A nanobody against a MobA-like NTP transferase domain, mutation by mutation

The starting design was a 126-residue nanobody (VHH) that sat against a largely helical face of its target, a MobA-like NTP transferase domain-containing protein from Hyphomicrobiales. Nothing was measured at the bench: all structures and outcomes described here are computational predictions.

Target sequence: MLTAVIDVRGEPIQLTATLGPLVRGVVEGLVGTAMLVARRHSEDITSIADAAGCRVLVAETWAEGFARAVTNAPGAGILVIDAGLQLGPDFWPLLTDKLPVLGNRPAATEPALRSGFVSPLRALGDVFNNLTGRVTRESALLLPPGRARELAQAKADPFAQHYGQMLVRLKASVTRIDLR

Starting nanobody: EVQLVESGGGVVQPGGSLRLSCAASGFTISSYIMYWYRQAAGIERELIASILKSGSLLYVDSVKGRFTISRDNSENTMYLQMNSLRAEDTGLYYCARMNFNFARPRLSPGDSSFYWGQGTLVTVSS

This is the structural model for those sequences.
Amino acid sequence: MLTAVIDVRGEPIQLTATLGPLVRGVVEGLVGTAMLVARRHSEDITSIADAAGCRVLVAETWAEGFARAVTNAPGAGILVIDAGLQLGPDFWPLLTDKLPVLGNRPAATEPALRSGFVSPLRALGDVFNNLTGRVTRESALLLPPGRARELAQAKADPFAQHYGQMLVRLKASVTRIDLR
Amino acid sequence: EVQLVESGGGVVQPGGSLRLSCAASGFTISSYIMYWYRQAAGIERELIASILKSGSLLYVDSVKGRFTISRDNSENTMYLQMNSLRAEDTGLYYCARMNFNFARPRLSPGDSSFYWGQGTLVTVSS
Repeated sequence: MLTAVIDVRGEPIQLTATLGPLVRGVVEGLVGTAMLVARRHSEDITSIADAAGCRVLVAETWAEGFARAVTNAPGAGILVIDAGLQLGPDFWPLLTDKLPVLGNRPAATEPALRSGFVSPLRALGDVFNNLTGRVTRESALLLPPGRARELAQAKADPFAQHYGQMLVRLKASVTRIDLR
Repeated sequence: EVQLVESGGGVVQPGGSLRLSCAASGFTISSYIMYWYRQAAGIERELIASILKSGSLLYVDSVKGRFTISRDNSENTMYLQMNSLRAEDTGLYYCARMNFNFARPRLSPGDSSFYWGQGTLVTVSS
């Protein structure tokens, strides 16, 4: 079972937008728990976490909080999500099919906003990211336990890594709340 | 049994106002996070607003300042006041509540991750 690790940045509505679709992973038996990484205590974040049954880890930086979340989920694969990102309904059937065959390879969704117009600058950045295996916060990122542990030990930001040719792209719909 | 019934949809001109209701039964509405979603034809439901158990009101940017979510705990009903309506607000509006929490997942075949109402249609046209 996966542990979801959510980077809580920005407004609380972004967290509620991410948690709703993620509950489907619990129903499907793919997600065992979720951990929220926040920078400070927030009454709204605490209220959301209590209502959803999520654990909140308060840390000064994302990398520190991510490392603590991985330490609290030993041996688990990690589903890393930036708050505000919404997994589409096709994500969970796709993950059910892909998860057994991923082995030790990291995986990431296609970036959000792939279904509509993409600006020339955004399109160039997406091509570069595909060539290098770089995963932006516009994707949900799946890390095998070994890779997650390596990043946690190095206190590395999982969204600042180049995963290279090992990265598997998951062709599942994702959107970001407040699409423009 | 948990049930949500939306009402108050209709046809309105651009710039107009409409108030939606979500009557809940089978649970106490103030004990849960409640959500408003909308769905335009041919696309996925999108979150637009939420009211937390504490009463805090949360909105996506596209409706901020135009929509107001509220609840009446004595009537076990949630509301969405929609002002300055635009054509892009046209769609089917749903209220929702999460079915599970991560601390104590209930793995029941056929359970949805959310309880949904049937939706109420809002049409903004001249």

Numbering is sequential along each chain and follows no antibody scheme. The nanobody's CDR3 covered a hydrophobic patch, with Met98 against target Ala52, Phe100 against target Val23, and Phe102 nestled among target residues including Leu22, Val23, Val26 and Cys54. In CDR1 and CDR2, Tyr35 rested on target Thr16, while Ile33 and Leu52 both met target Ile48. The framework took part too, with Lys64 forming a salt bridge to target Glu11. Every mutation below was made in the nanobody, and each round was built on and compared with the baseline, the best design up to that point.

Round 1. Mutating methionine 98 to phenylalanine in CDR3 was predicted to strengthen binding. Methionine had touched only target Ala52, whereas the ring also reached Val23, probably filling the hydrophobic patch better. Elsewhere, nanobody Tyr35 gained a hydrogen bond to the backbone of target Thr16, and nanobody Ser50 bonded to the same threonine, although the Lys64 salt bridge was lost. Phe98 joined the baseline.

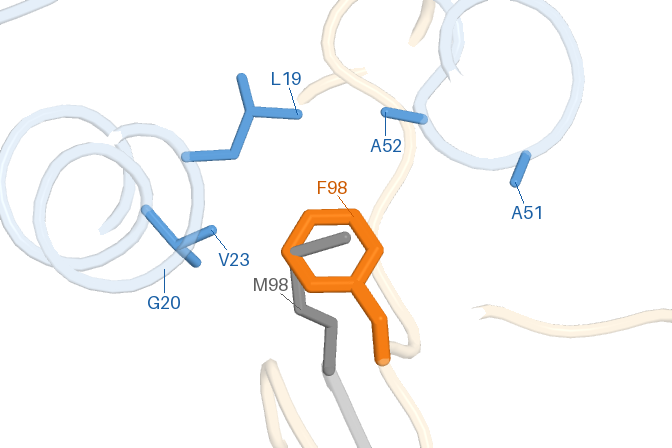
Methionine 98 to phenylalanine, with the old side chain in gray, the new one in orange, and target residues including Val23 and Ala52 in blue. Only one of the repeated predictions is pictured each time, with dashes for its possible hydrogen bonds; a bond that most other predictions lack is treated as absent in the text.

Round 2. With aspartate 111 to glycine, also in CDR3, computed binding went up. Neither residue made steady contact with the target, so the effect was presumably indirect. Removing a charge or freeing the backbone may have helped the loop settle, and nanobody Phe100 did gain a contact with target Val27. Gly111 was carried forward alongside Phe98.

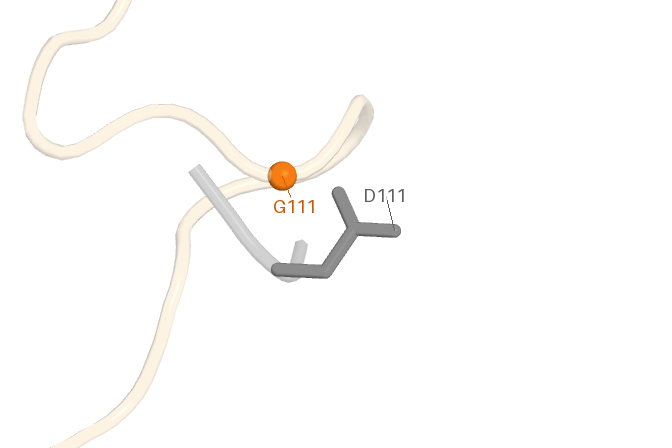
Aspartate 111 to glycine, with the old binder overlaid on the new pose and no target residue near enough to draw.

Round 3. Asparagine 101 to serine in CDR3 was predicted to be highly deleterious. Both side chains only grazed target Ala52 and Gly53, so local contacts did not explain the drop. Farther away, the hydrogen bonds from nanobody Tyr35 and Ser50 to target Thr16 disappeared, as did one from nanobody Ser54 to target Asp44. The asparagine, which was retained, may have supported the loop's shape.

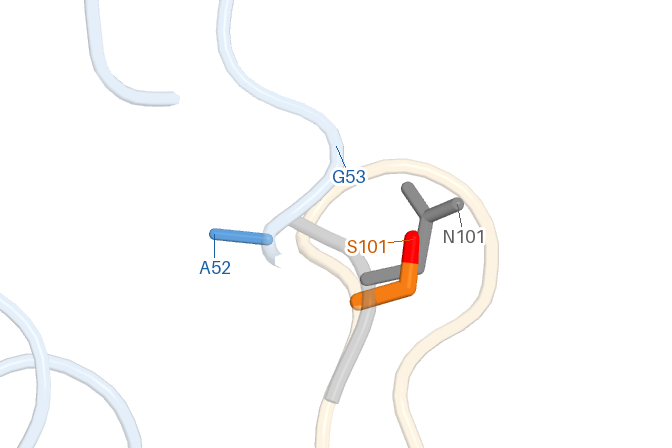
Asparagine 101 to serine, beside target Ala52 and Gly53.

Round 4. Serine 113 to proline in CDR3 was predicted to be neutral. Proline leaned on target Val23 just as serine had, suggesting that the loop could accommodate a more rigid residue here. A hydrogen bond from nanobody Lys64 to the backbone of target Asp178 was lost at no evident net cost. The baseline kept its serine.

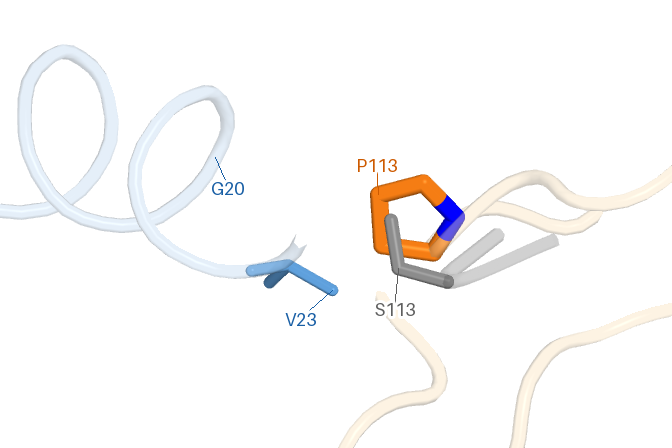
Serine 113 to proline, with target Gly20 and Val23.

Round 5. The variant carrying asparagine 101 to glutamate was expected to be a much weaker binder. Glutamate only brushed target Ala51 and Ala52, neither of which could offer its charge a partner. The nanobody shifted, and its Tyr35 and Ser50 lost their hydrogen bonds to target Thr16. Since uncharged serine had also fared badly, losing asparagine seemed a likelier cause than charge alone. The mutation was dropped.

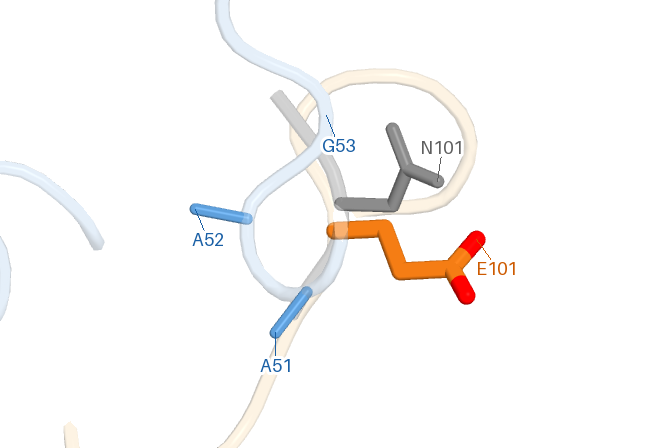
Asparagine 101 to glutamate, near target Ala51, Ala52 and Gly53.

Round 6. Asparagine 101 to threonine was combined with serine 113 to isoleucine, and computed binding went down sharply. Thr101 stayed at the fringe of the interface and Ile113 preserved the contact with target Val23, but the same hydrogen bonds to target Thr16 broke again. Earlier rounds made position 101 the likelier culprit, though neither mutation was tested alone. Neither was kept.

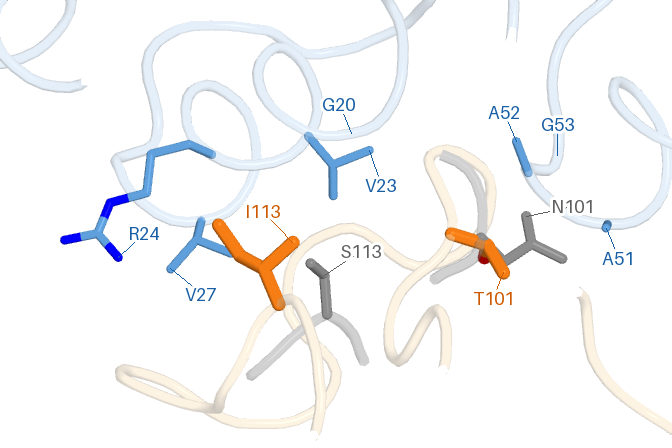
Serine 113 to isoleucine and asparagine 101 to threonine, with target residues including Val23, Ala52 and Gly53.

Round 7. In CDR2, leucine 52 to tyrosine was predicted to weaken binding greatly. Leucine had fitted between the target's helical residues Ile13, Asp44 and Ile48. Tyrosine gave up Ile48, reached Pro12 and hydrogen-bonded to the backbone of Ile13, while the whole nanobody moved. The larger, more polar ring probably could not occupy that space without unseating the binder, and Leu52 stayed.

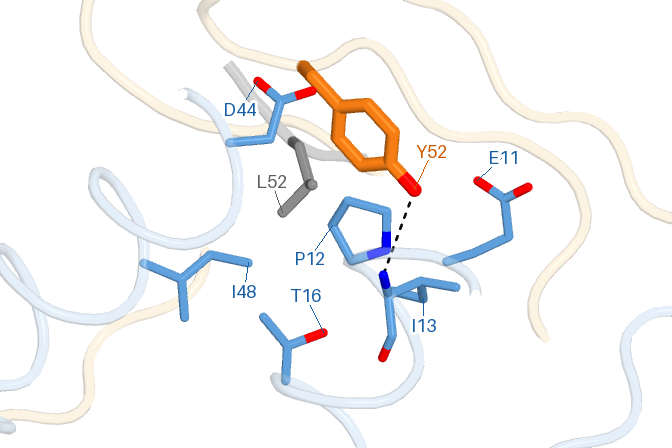
Leucine 52 to tyrosine, among target residues including Pro12, Ile13, Asp44 and Ile48.

Round 8. Serine 108 to threonine was predicted to be tolerated, with little change either way. This CDR3 position had no lasting contact with the target before or after, so the extra methyl group apparently had nothing to improve or disturb. The baseline was unchanged.

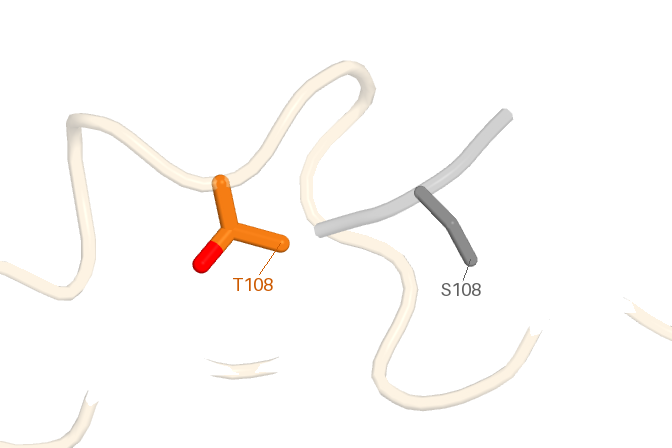
Serine 108 to threonine, with the old binder superimposed on the new pose and no target residue close enough to show.

Round 9. Computed binding went down steeply with leucine 52 to methionine. Methionine still touched target Asp44 and Ile48 but let go of Ile13. The pose shifted, and nanobody Ser50 lost its hold on target Thr16. Hydrophobicity alone seemed insufficient here, and leucine's compact, branched shape may have been what bridged the site. Leucine was retained.

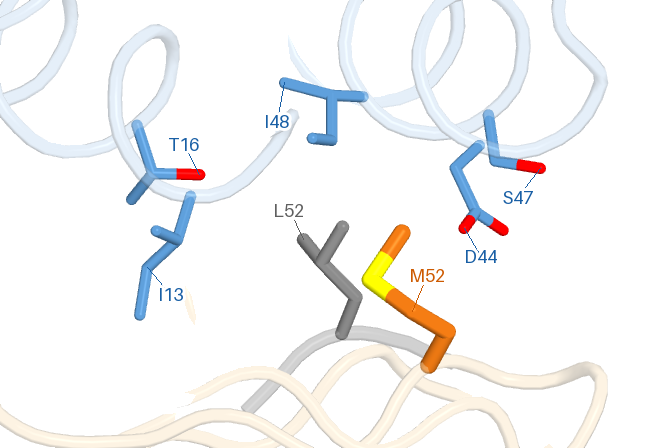
Leucine 52 to methionine, with target Ile13, Thr16, Asp44, Ser47 and Ile48.

Round 10. Pairing leucine 52 to tyrosine with leucine 57 to alanine was predicted to be severely damaging. The variant could not be placed reliably on the target, leaving no new contacts to interpret. Leu57, in CDR2, had only skimmed target Ile13 and Leu179, and trimming it did not rescue the tyrosine. Both mutations were discarded.

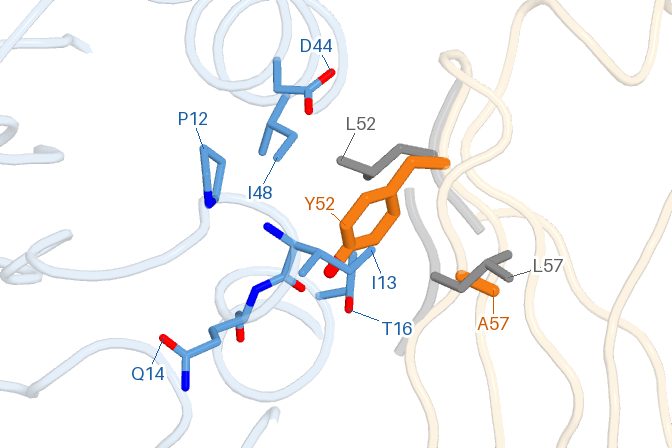
Leucine 52 to tyrosine and leucine 57 to alanine, overlaid on the earlier design's pose near target Ile13, Asp44 and Ile48.

Round 11. Phenylalanine 98 to histidine gave what was expected to be a far weaker binder. Where phenylalanine had spanned target Val23 and Ala52, histidine met only Ala51, in a displaced pose lacking the baseline's hydrogen bonds to target Thr16. A smaller, polar ring was probably a poor match for this greasy surface. Phe98 remained.

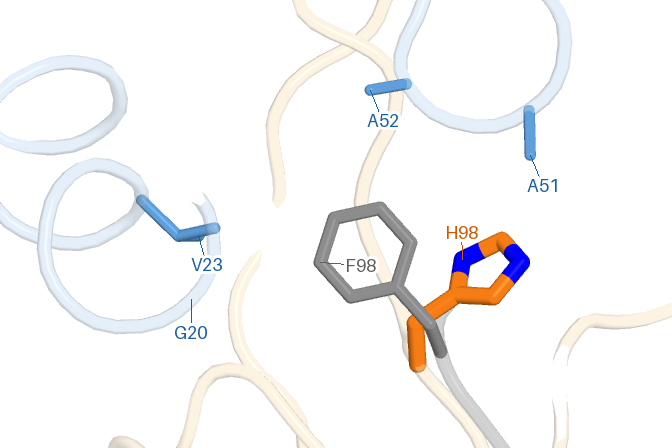
Phenylalanine 98 to histidine, with target Gly20, Val23, Ala51 and Ala52.

Round 12. Together, phenylalanine 102 to leucine and leucine 107 to valine in CDR3 were predicted to be strongly deleterious. Leu102 kept the backbone hydrogen bond with target Ala52 but lost the ring's contacts with target Leu19, Leu22, Val23 and Cys54, and the pose changed. Val107 touched target Val27, which Leu107 no longer did steadily in the baseline. The underfilled pocket was the more plausible cause, although the mutations were not separated. Neither went forward.

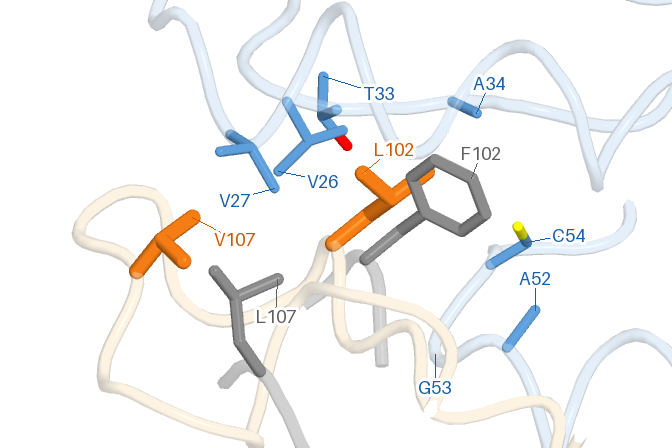
Phenylalanine 102 to leucine and leucine 107 to valine, with target residues including Val26, Val27, Ala34 and Ala52.

Round 13. Lysine 53 to arginine in CDR2, along with asparagine 101 to serine, was predicted to weaken binding substantially. Lysine had hardly reached target Ser47, whereas arginine lay against target Ala51, and Ser101 remained peripheral. The nanobody moved, separating its Ser50 from target Thr16 and its Glu44 from target Pro89. Arginine did not make up for the serine seen in round 3, and its own effect remained unknown. The baseline stood.

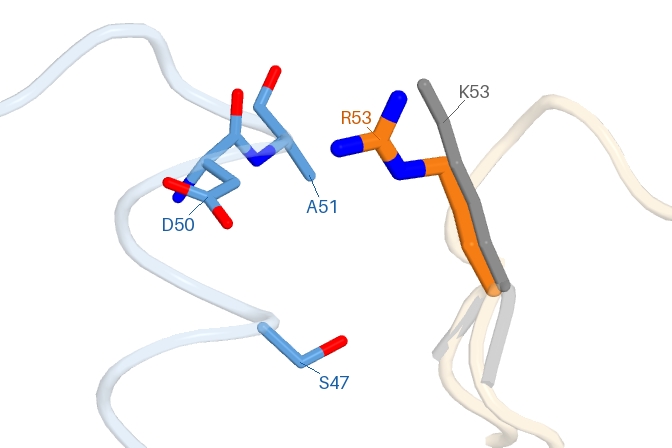
Lysine 53 to arginine, with the old binder overlaid on the new pose beside target Ser47, Asp50 and Ala51.

Round 14. When tyrosine 35 to threonine accompanied leucine 58 to phenylalanine, computed binding went down a long way. No dependable pose emerged. In the baseline, Tyr35 in CDR1 had bonded to the backbone of target Thr16, and Leu58 in CDR2 had sat against target Ile13, Ile177 and Leu179. Threonine may have been too short or phenylalanine too bulky, but the blame could not be assigned. Both were left out.

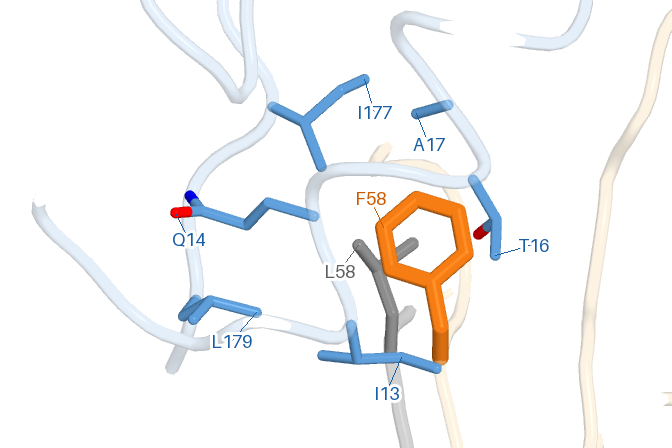
Leucine 58 to phenylalanine, with target residues including Ile13, Ile177 and Leu179.

Round 15. Isoleucine 33 to leucine in CDR1, together with leucine 57 to lysine in CDR2, was predicted to be advantageous. Leu33 kept the contact with target Ile48 and added Ala51, while Lys57 only grazed target Ile13. Leucine may have fitted the helix better, or lysine may have suited a position at the interface's edge, but neither could be credited alone. Both entered the baseline.

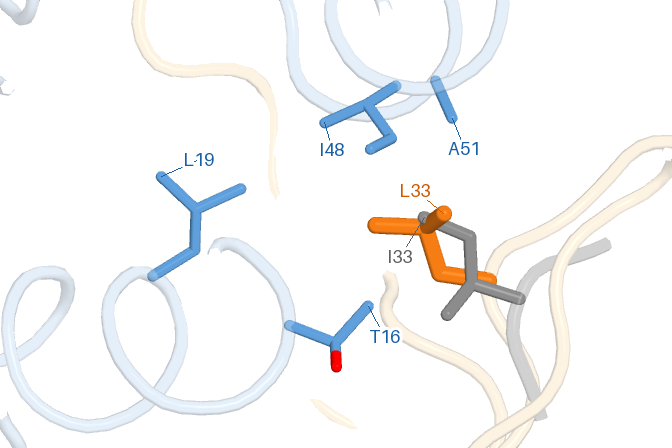
Isoleucine 33 to leucine, with target Thr16, Leu19, Ile48 and Ala51.

The best design overall came from round 15 and carried Leu33, Lys57, Phe98 and Gly111. It was expected to be a much stronger binder than the starting nanobody, and its interface was modelled with confidence.

Final nanobody: EVQLVESGGGVVQPGGSLRLSCAASGFTISSYLMYWYRQAAGIERELIASILKSGSKLYVDSVKGRFTISRDNSENTMYLQMNSLRAEDTGLYYCARFNFNFARPRLSPGGSSFYWGQGTLVTVSS

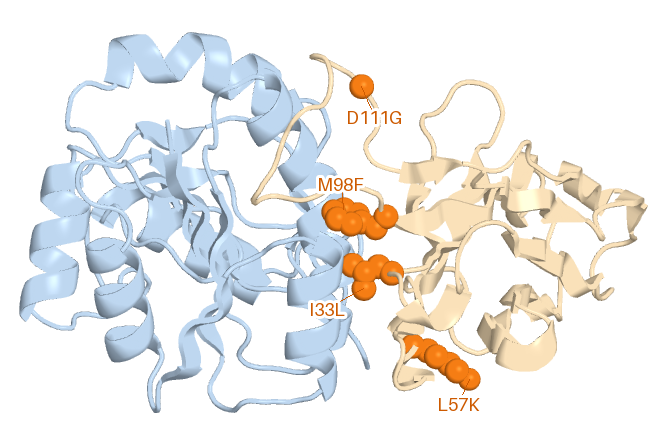
The whole final complex, with the target in pale blue, the nanobody in pale orange, and side chains that differ from the start as orange spheres.

For this target, the predictions favored large, nonpolar rings in CDR3, with Phe98, Phe100 and Phe102 covering the patch around target Leu19, Val23, Val26 and Ala52. They favored branched aliphatic residues beside target Ile13 and Ile48, most clearly Leu52, accompanied by Leu33 and Leu58. They also favored hydrogen bonds from nanobody Tyr35 and Ser50 to target Thr16, an arrangement disturbed in every much weaker variant that could be placed. Away from close contact, asparagine was preferred at nanobody position 101 and glycine over aspartate at 111, while Thr108 and Pro113 made little difference. The changes to avoid, by these predictions, were replacing Asn101, putting histidine at 98, putting tyrosine or methionine at 52 and, on the weaker evidence of paired mutations, shrinking Phe102 or Tyr35.